Engineer: The target is a bacterial DUF2853 family protein.

Target sequence: MSDDKHAEYLEKVQQYDADADPAIVRKIANKLGIALRNRDSSLVSCSDKSELERVRDGFAKKTLGLDADHSDDEIMEKINEVCVQMAGDKGNKHRVPFYYLLAKGTNTLDKV

Starting minibinder: MKELIRRINALIEASENDAVVAHFVPVTRFDQALDAGASTAEREDHIRKLYNVAEQAEHDPDFAEHNRLVRELYRAFERSQ

Co-folded model of the target and the binder:
């Protein structure tokens, strides 16, 4: 993934956290890889519970390890908090800042 | 086609690769288009986007089985036309 694309993702995240660590944002973008080249897979729909549950069961549990200390409902609460934080973006939310904010809000940026 | 979609979803659900997991959305969009009786053009648009993932990830071993099933789904779609 080019440095120009990583700069683009950092800009998206910095709309929500001006102090975002570029290295962490790069790690998230690299984990998502080619998914970011597909419009549907690059976005999260906050109006679709099943899509949010996929974030819970995938990134939240398998990468961030949130199921060690949280129930499914508690993880969904954290995911819905990200949806609220990103409410200024009309429509579907870009997956890079979404994942970043979830990790930040749960104090798991070190797991990325 | 529905059986292939179920198998693709099972692979996605089992994967620890965040890039693979994110592709549940394109699969869901194609599945929704089938259920809604969407136009051939609309269904083709969704499945072609999914097929492009298989081409982009051709050499990624984490996508090997996903890509195989996507190609089978594309062939099944073509036969249904």
């Amino acid at each position: 993934m080019s440095d120009d694309k990583h700069a683009e993702y950092l800009e998206k995240v910095q709309q929500y956290d001006a102090d975002a660590d570029p290295a962490i944002v790069r790690k998230i973008a690299n984990k998502l890889g080619i998914a970011l080249r597909n419009r549907d897979s690059s976005l999260v729909s906050c109006s679709d519970k099943s899509e949010l549950e996929r974030v819970r069961d995938g990134f939240a549990k398998k990468t961030l390890g949130l199921d060690a200390d949280h129930s499914d409902d508690e993880i969904m609460e954290k995911i819905n908090e990200v949806c609220v934080q990103m409410a200024g973006d009309k429509g579907n939310k870009h997956r890079v800042p979404f994942y970043y904010l979830l990790a930040k809000g749960t104090n798991t940026l070190d797991k990325v | 086609m529905k059986e292939l979609i179920r198998r693709i979803n099972a692979l996605i659900e089992a994967s620890e690769n965040d890039a693979v997991v994110a592709h549940f959305v394109p699969v869901t969009r194609f599945d929704q288009a089938l259920d809604a009786g969407a136009s051939t053009a609309e269904r083709e648009d969704h499945i072609r986007k999914l097929y492009n993932v298989a081409e982009q990830a051709e050499h990624d071993p984490d996508f090997a089985e996903h890509n195989r099933l996507v190609r089978e789904l594309y062939r099944a779609f073509e036969r249904s036309q």

All structures and binding effects here are computed predictions, not measurements.

Is the binder variant N9Q+D18Q better, worse or the same as the starting sequence?

Analyst: Predicted to be worse, so the start remains the parent sequence. Binder D18 rests against target K31 and F59 and hydrogen-bonds to T63. Q18 shifts to target G58 and F59, while Q9 loses a faint contact with target R54. The missing T63 bond may matter.

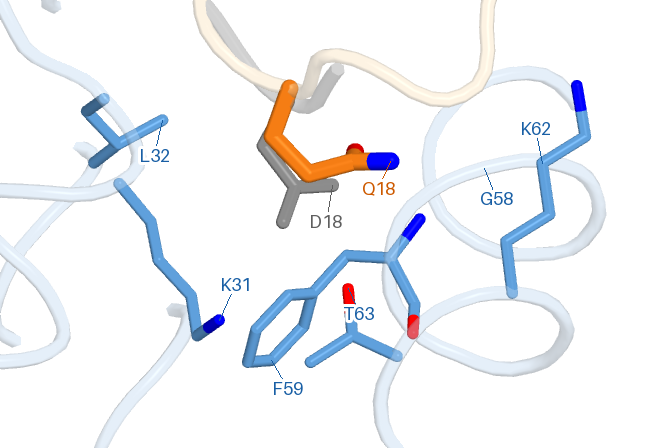
D18Q is shown with the old side chain gray, the new one orange and target residues, including K31, F59 and T63, blue. Throughout, dashed lines are the polar contacts of just the one model drawn; some don't hold up in repeat predictions, and the text doesn't count them.

Engineer: What is the expected effect of D18L+A19F+F24Q?

Analyst: Expected to diminish binding greatly. No reliable complex emerges. Binder D18 bonded to target T63, A19 lay against target L32, and F24 against target E51 and R54. Disturbing any of these could be responsible.

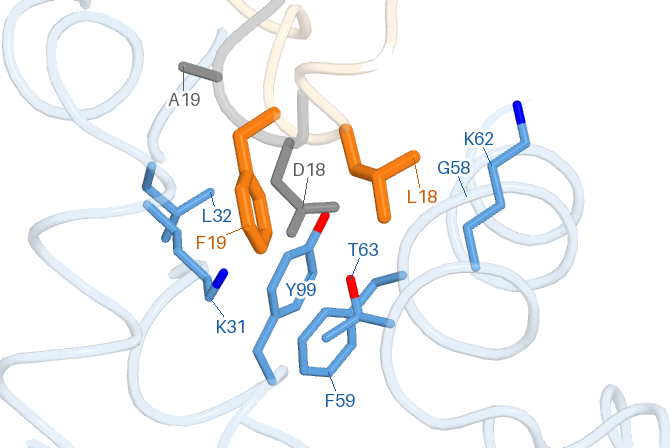
D18L and A19F are shown near target K31, L32, F59 and T63.

Engineer: Gain, loss or no change from A10E+E13D+R29K?

Analyst: A predicted gain, making this the parent sequence. In the binder's first helix, D13 keeps a backbone hydrogen bond to target K62 and adds a salt bridge to R54. In its second, K29 pairs with target D48 as well as E51. E10 makes no lasting contact, so the added charge pairs are the likelier explanation.

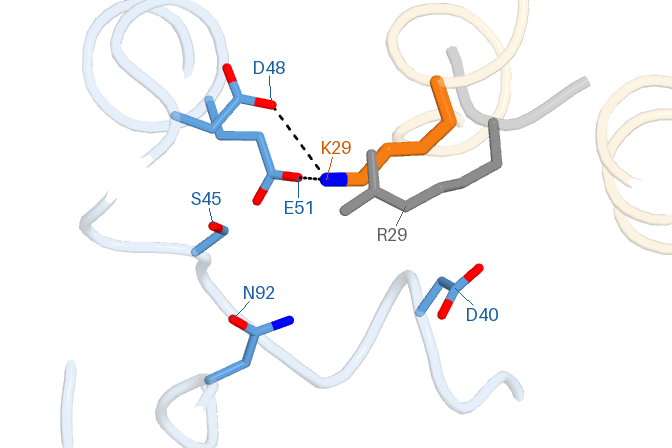
R29K is shown near target D40, D48 and E51.

Engineer: Is D13E+S15W+V25R favourable or unfavourable for binding?

Analyst: Strongly unfavourable in the prediction, with no dependable placement. The variant lengthens the acid paired with target R54, adds loop bulk near target K62, and replaces a valine that grazed target R95 with a large, like-charged residue. Their effects cannot be separated.

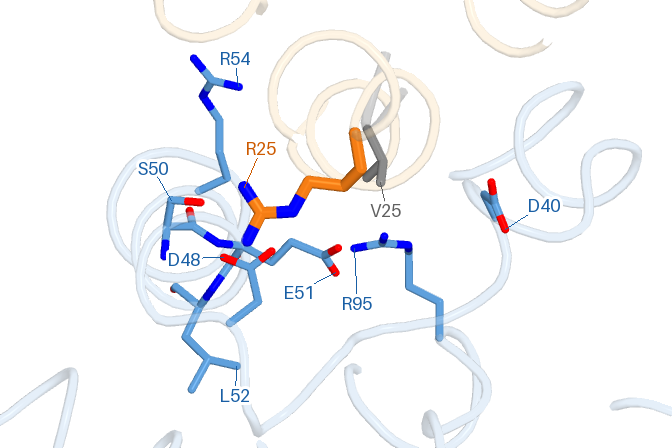
V25R is overlaid on the parent's pose near target D40, E51 and R95.

Engineer: Is complex formation favoured or disfavoured by H23K+K29R?

Analyst: Predicted to be heavily disfavoured. The binder finds no convincing position. Its H23 had touched target I34, A35 and S41. Since the starting binder accommodated R29, H23K is the likelier cause.

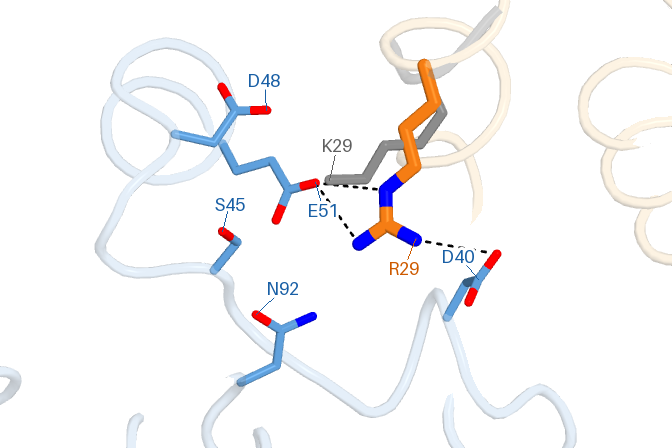
K29R is shown near target D40, D48 and E51.

Engineer: Does I12W+Q56S tend to improve or spoil binding?

Analyst: It is predicted to spoil it badly. Binder W12 still meets target R54, but S56 loses glutamine's contact with target I34. Binder D18 and A19 also slip off target F59 and L32, suggesting that the second helix sits differently.

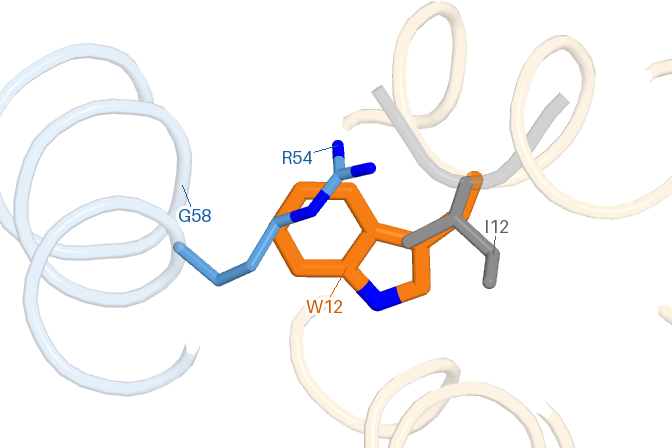
I12W is shown near target R54 and G58.

Engineer: Is N9Q+A19F+V53Q better, worse or the same as the parent sequence?

Analyst: Far worse, by prediction, and without a trustworthy pose. Binder N9 hydrogen-bonded to target R54, while V53 was peripheral. Binder A19 and target K31 were bonded backbone to backbone, an approach perhaps too close for phenylalanine.

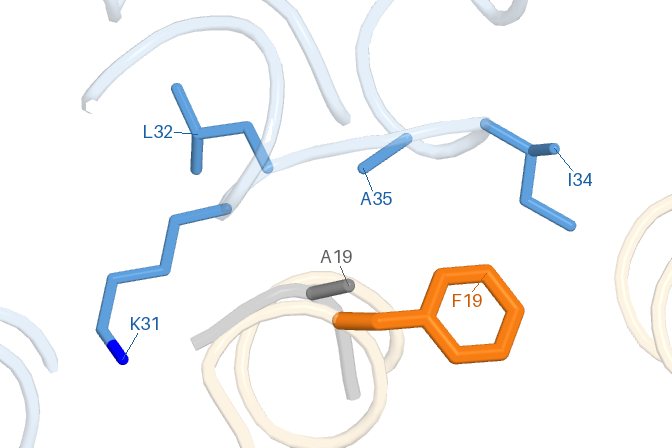
A19F is shown near target K31, L32, I34 and A35.

Engineer: What effect should S15Q+A22D+T28Y have?

Analyst: It is expected to diminish binding sharply. No clear arrangement emerges. Binder A22 sat against target S41 and R95. Burying a carboxylate there may be costly even beside arginine, though the other substitutions could contribute.

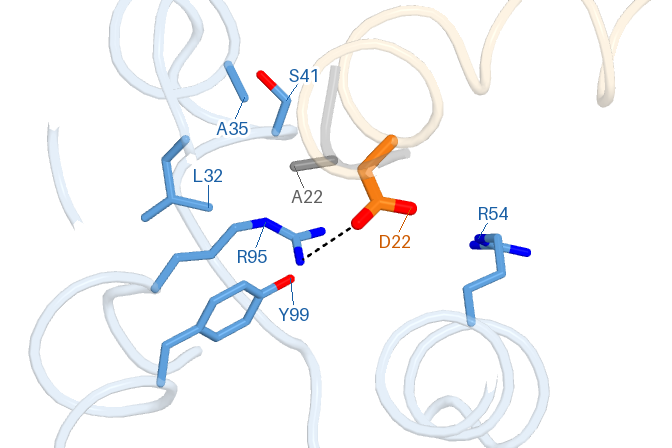
A22D is shown near target A35, S41 and R95.

Engineer: Gain, loss or no change from S15M+H23Y?

Analyst: A large predicted gain, and both enter the parent sequence. Binder M15 keeps the backbone bond to target K62, while Y23 only brushes target I34, making less contact than histidine did. Those contacts don't explain the gain. The helix may settle better, since binder V21 now meets target R95 and A22 meets target I34 and A35, although some contacts with target R54 and L32 disappear.

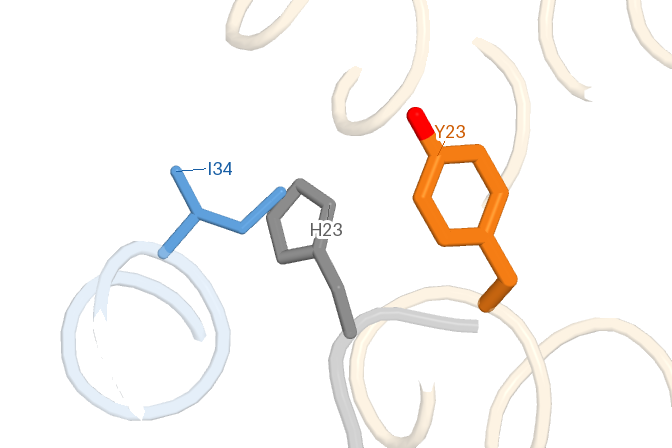
H23Y is shown near target I34, with the old binder overlaid on the new pose.

Engineer: Is D18N+Q56I favourable or unfavourable?

Analyst: Predicted to be very unfavourable. Binder N18 keeps the bond to target T63, but leaves F59 and offers no negative charge beside K31. Binder I56 trades a hydrogen bond to target N38 for contact with I34 and R37. Either polar loss could matter.

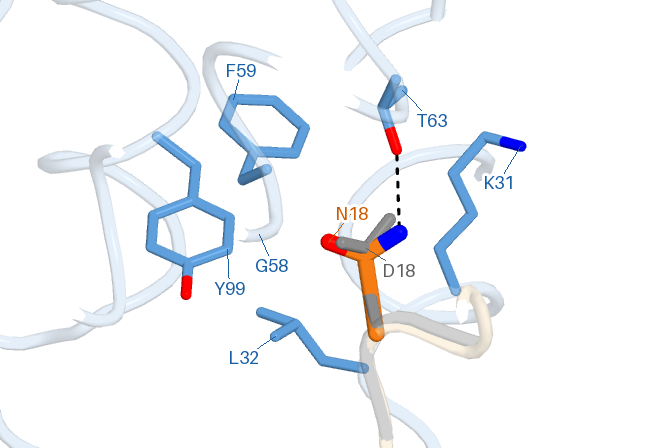
D18N is shown near target K31, F59 and T63.

Engineer: Does D18M+A19I+A22W favour or disfavour complex formation?

Analyst: It strongly disfavours it in the prediction, leaving no credible pose. Methionine cannot replicate aspartate's bond to target T63, and replacing both alanines probably crowds the target helix bearing K31, I34 and A35.

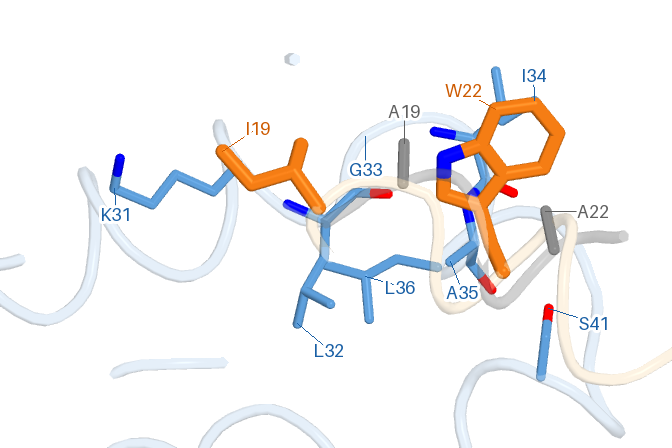
A19I and A22W are overlaid on the parent's pose near target K31, I34 and A35.

Engineer: Does F24I+K49I improve or spoil binding?

Analyst: It is expected to spoil it severely. The binder's F24 ring spans target S50, E51 and R54, whereas isoleucine reaches only R54. Binder K49's salt bridge to target D40 goes, although K29 picks one up, and binder D13 loses its bridge to target R54. Both packing and charge pairing seem to suffer.

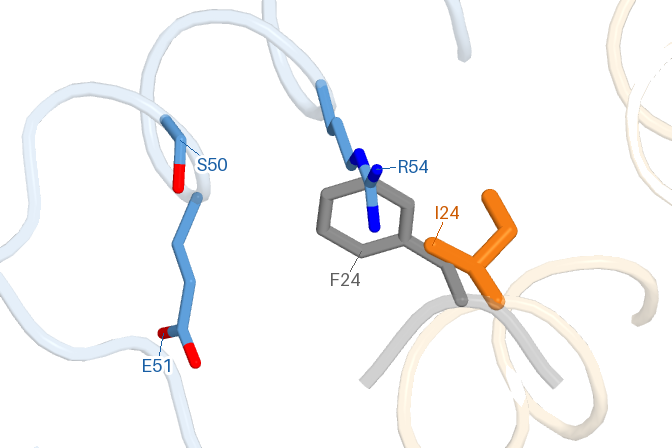
F24I is shown near target S50, E51 and R54.

Engineer: Is A22H+K29R better, worse or the same?

Analyst: Predicted to be much worse. Binder K29 only rests against target D40 in this parent, while R29 bridges to D40 and E51. However, binder H22 reaches target N38, binder Q56 loses its bond there, and D18 leaves target F59. Crowding may outweigh the added salt bridges.

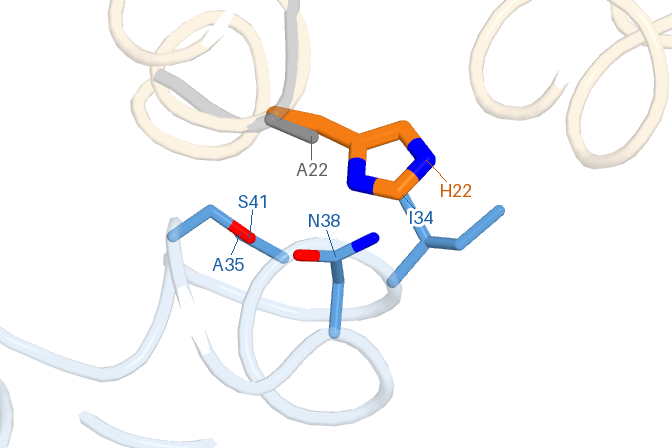
A22H is shown near target I34, A35 and N38.

Engineer: What is the expected effect of A22L+F24L?

Analyst: Expected to diminish binding greatly. Like histidine, binder L22 extends to target N38, and the same Q56 and D18 contacts vanish, suggesting a problem of size. Binder L24 also gives up target S50 and E51, so either substitution may contribute.

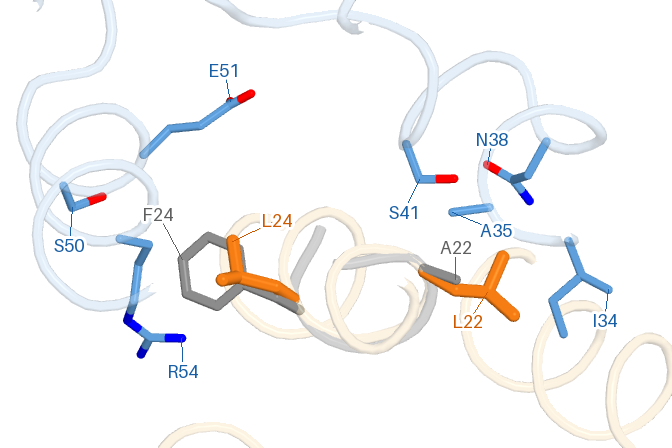
A22L and F24L are shown near target I34, N38, E51 and R54.

Engineer: Gain, loss or no change from D18N+F24M+V53E?

Analyst: A large predicted loss. The binder's placement becomes uncertain. It gives up the charge beside target K31 and the ring over target E51 and R54, and adds an acid near target I34. No single cause is isolated.

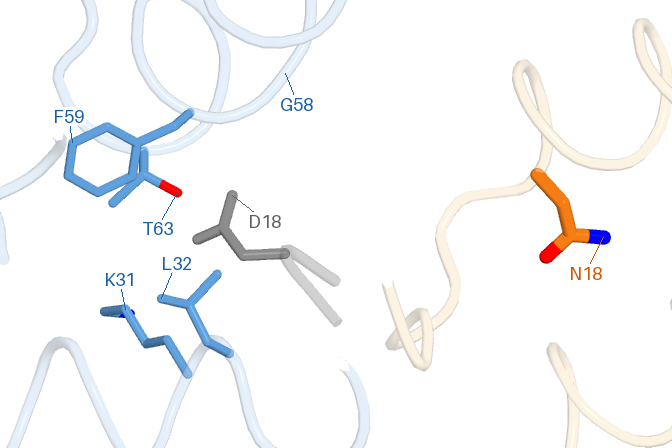
D18N is overlaid on the parent's pose near target K31, F59 and T63.

Engineer: Is Q32R+F77W favourable or unfavourable?

Analyst: Predicted to be favourable, and both are kept. Binder Q32 only skimmed target D48 and S50, whereas the longer, positive arginine forms a salt bridge with D48 and a hydrogen bond to S50. Binder K29 also pairs with target D40. Position 77 makes no stable target contact either way, so Q32R is the more plausible contributor.

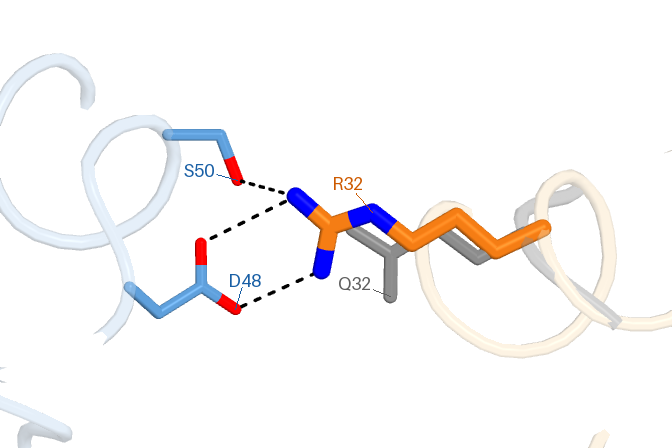
Q32R is shown near target D48 and S50.

Engineer: Which design is best overall?

Analyst: The one carrying A10E+E13D+S15M+H23Y+R29K+Q32R+F77W. It is predicted to bind far better than the start, with a confidently modelled interface.

Final sequence: MKELIRRINELIDAMENDAVVAYFVPVTKFDRALDAGASTAEREDHIRKLYNVAEQAEHDPDFAEHNRLVRELYRAWERSQ

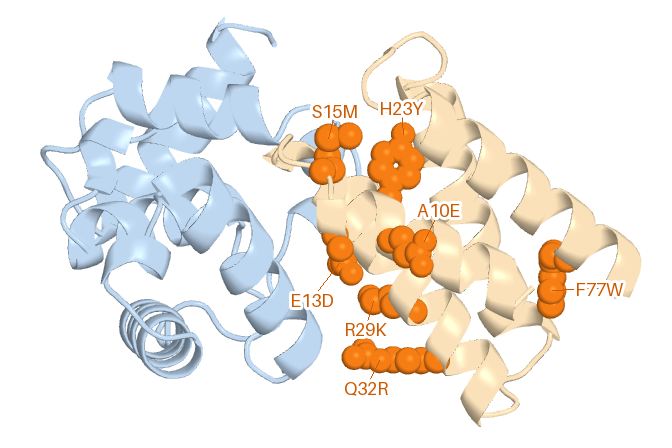
The whole final complex is shown with the target pale blue, the binder pale orange and side chains that differ from the start as orange spheres.

Engineer: What does this target want from a binder?

Analyst: The predictions favour matched charges around a closely fitted second helix. Binder acids suit the basic side: D13 at target R54, and D18 beside target K31, bonded to T63. Binder bases suit the acidic side: K29 and K49 at target D40, and R32 at target D48.

They also favour alanine at binder positions 19 and 22, an aromatic ring at 24 across target S50, E51 and R54, and a hydrogen-bonding side chain at binder position 56 for target N38. Binder M15 and Y23 are favoured together, for unclear reasons.

Because substitutions always came in groups, each preference is an inference. On that basis, avoid enlarging binder A19 or A22, neutralising D18 or removing the ring of F24.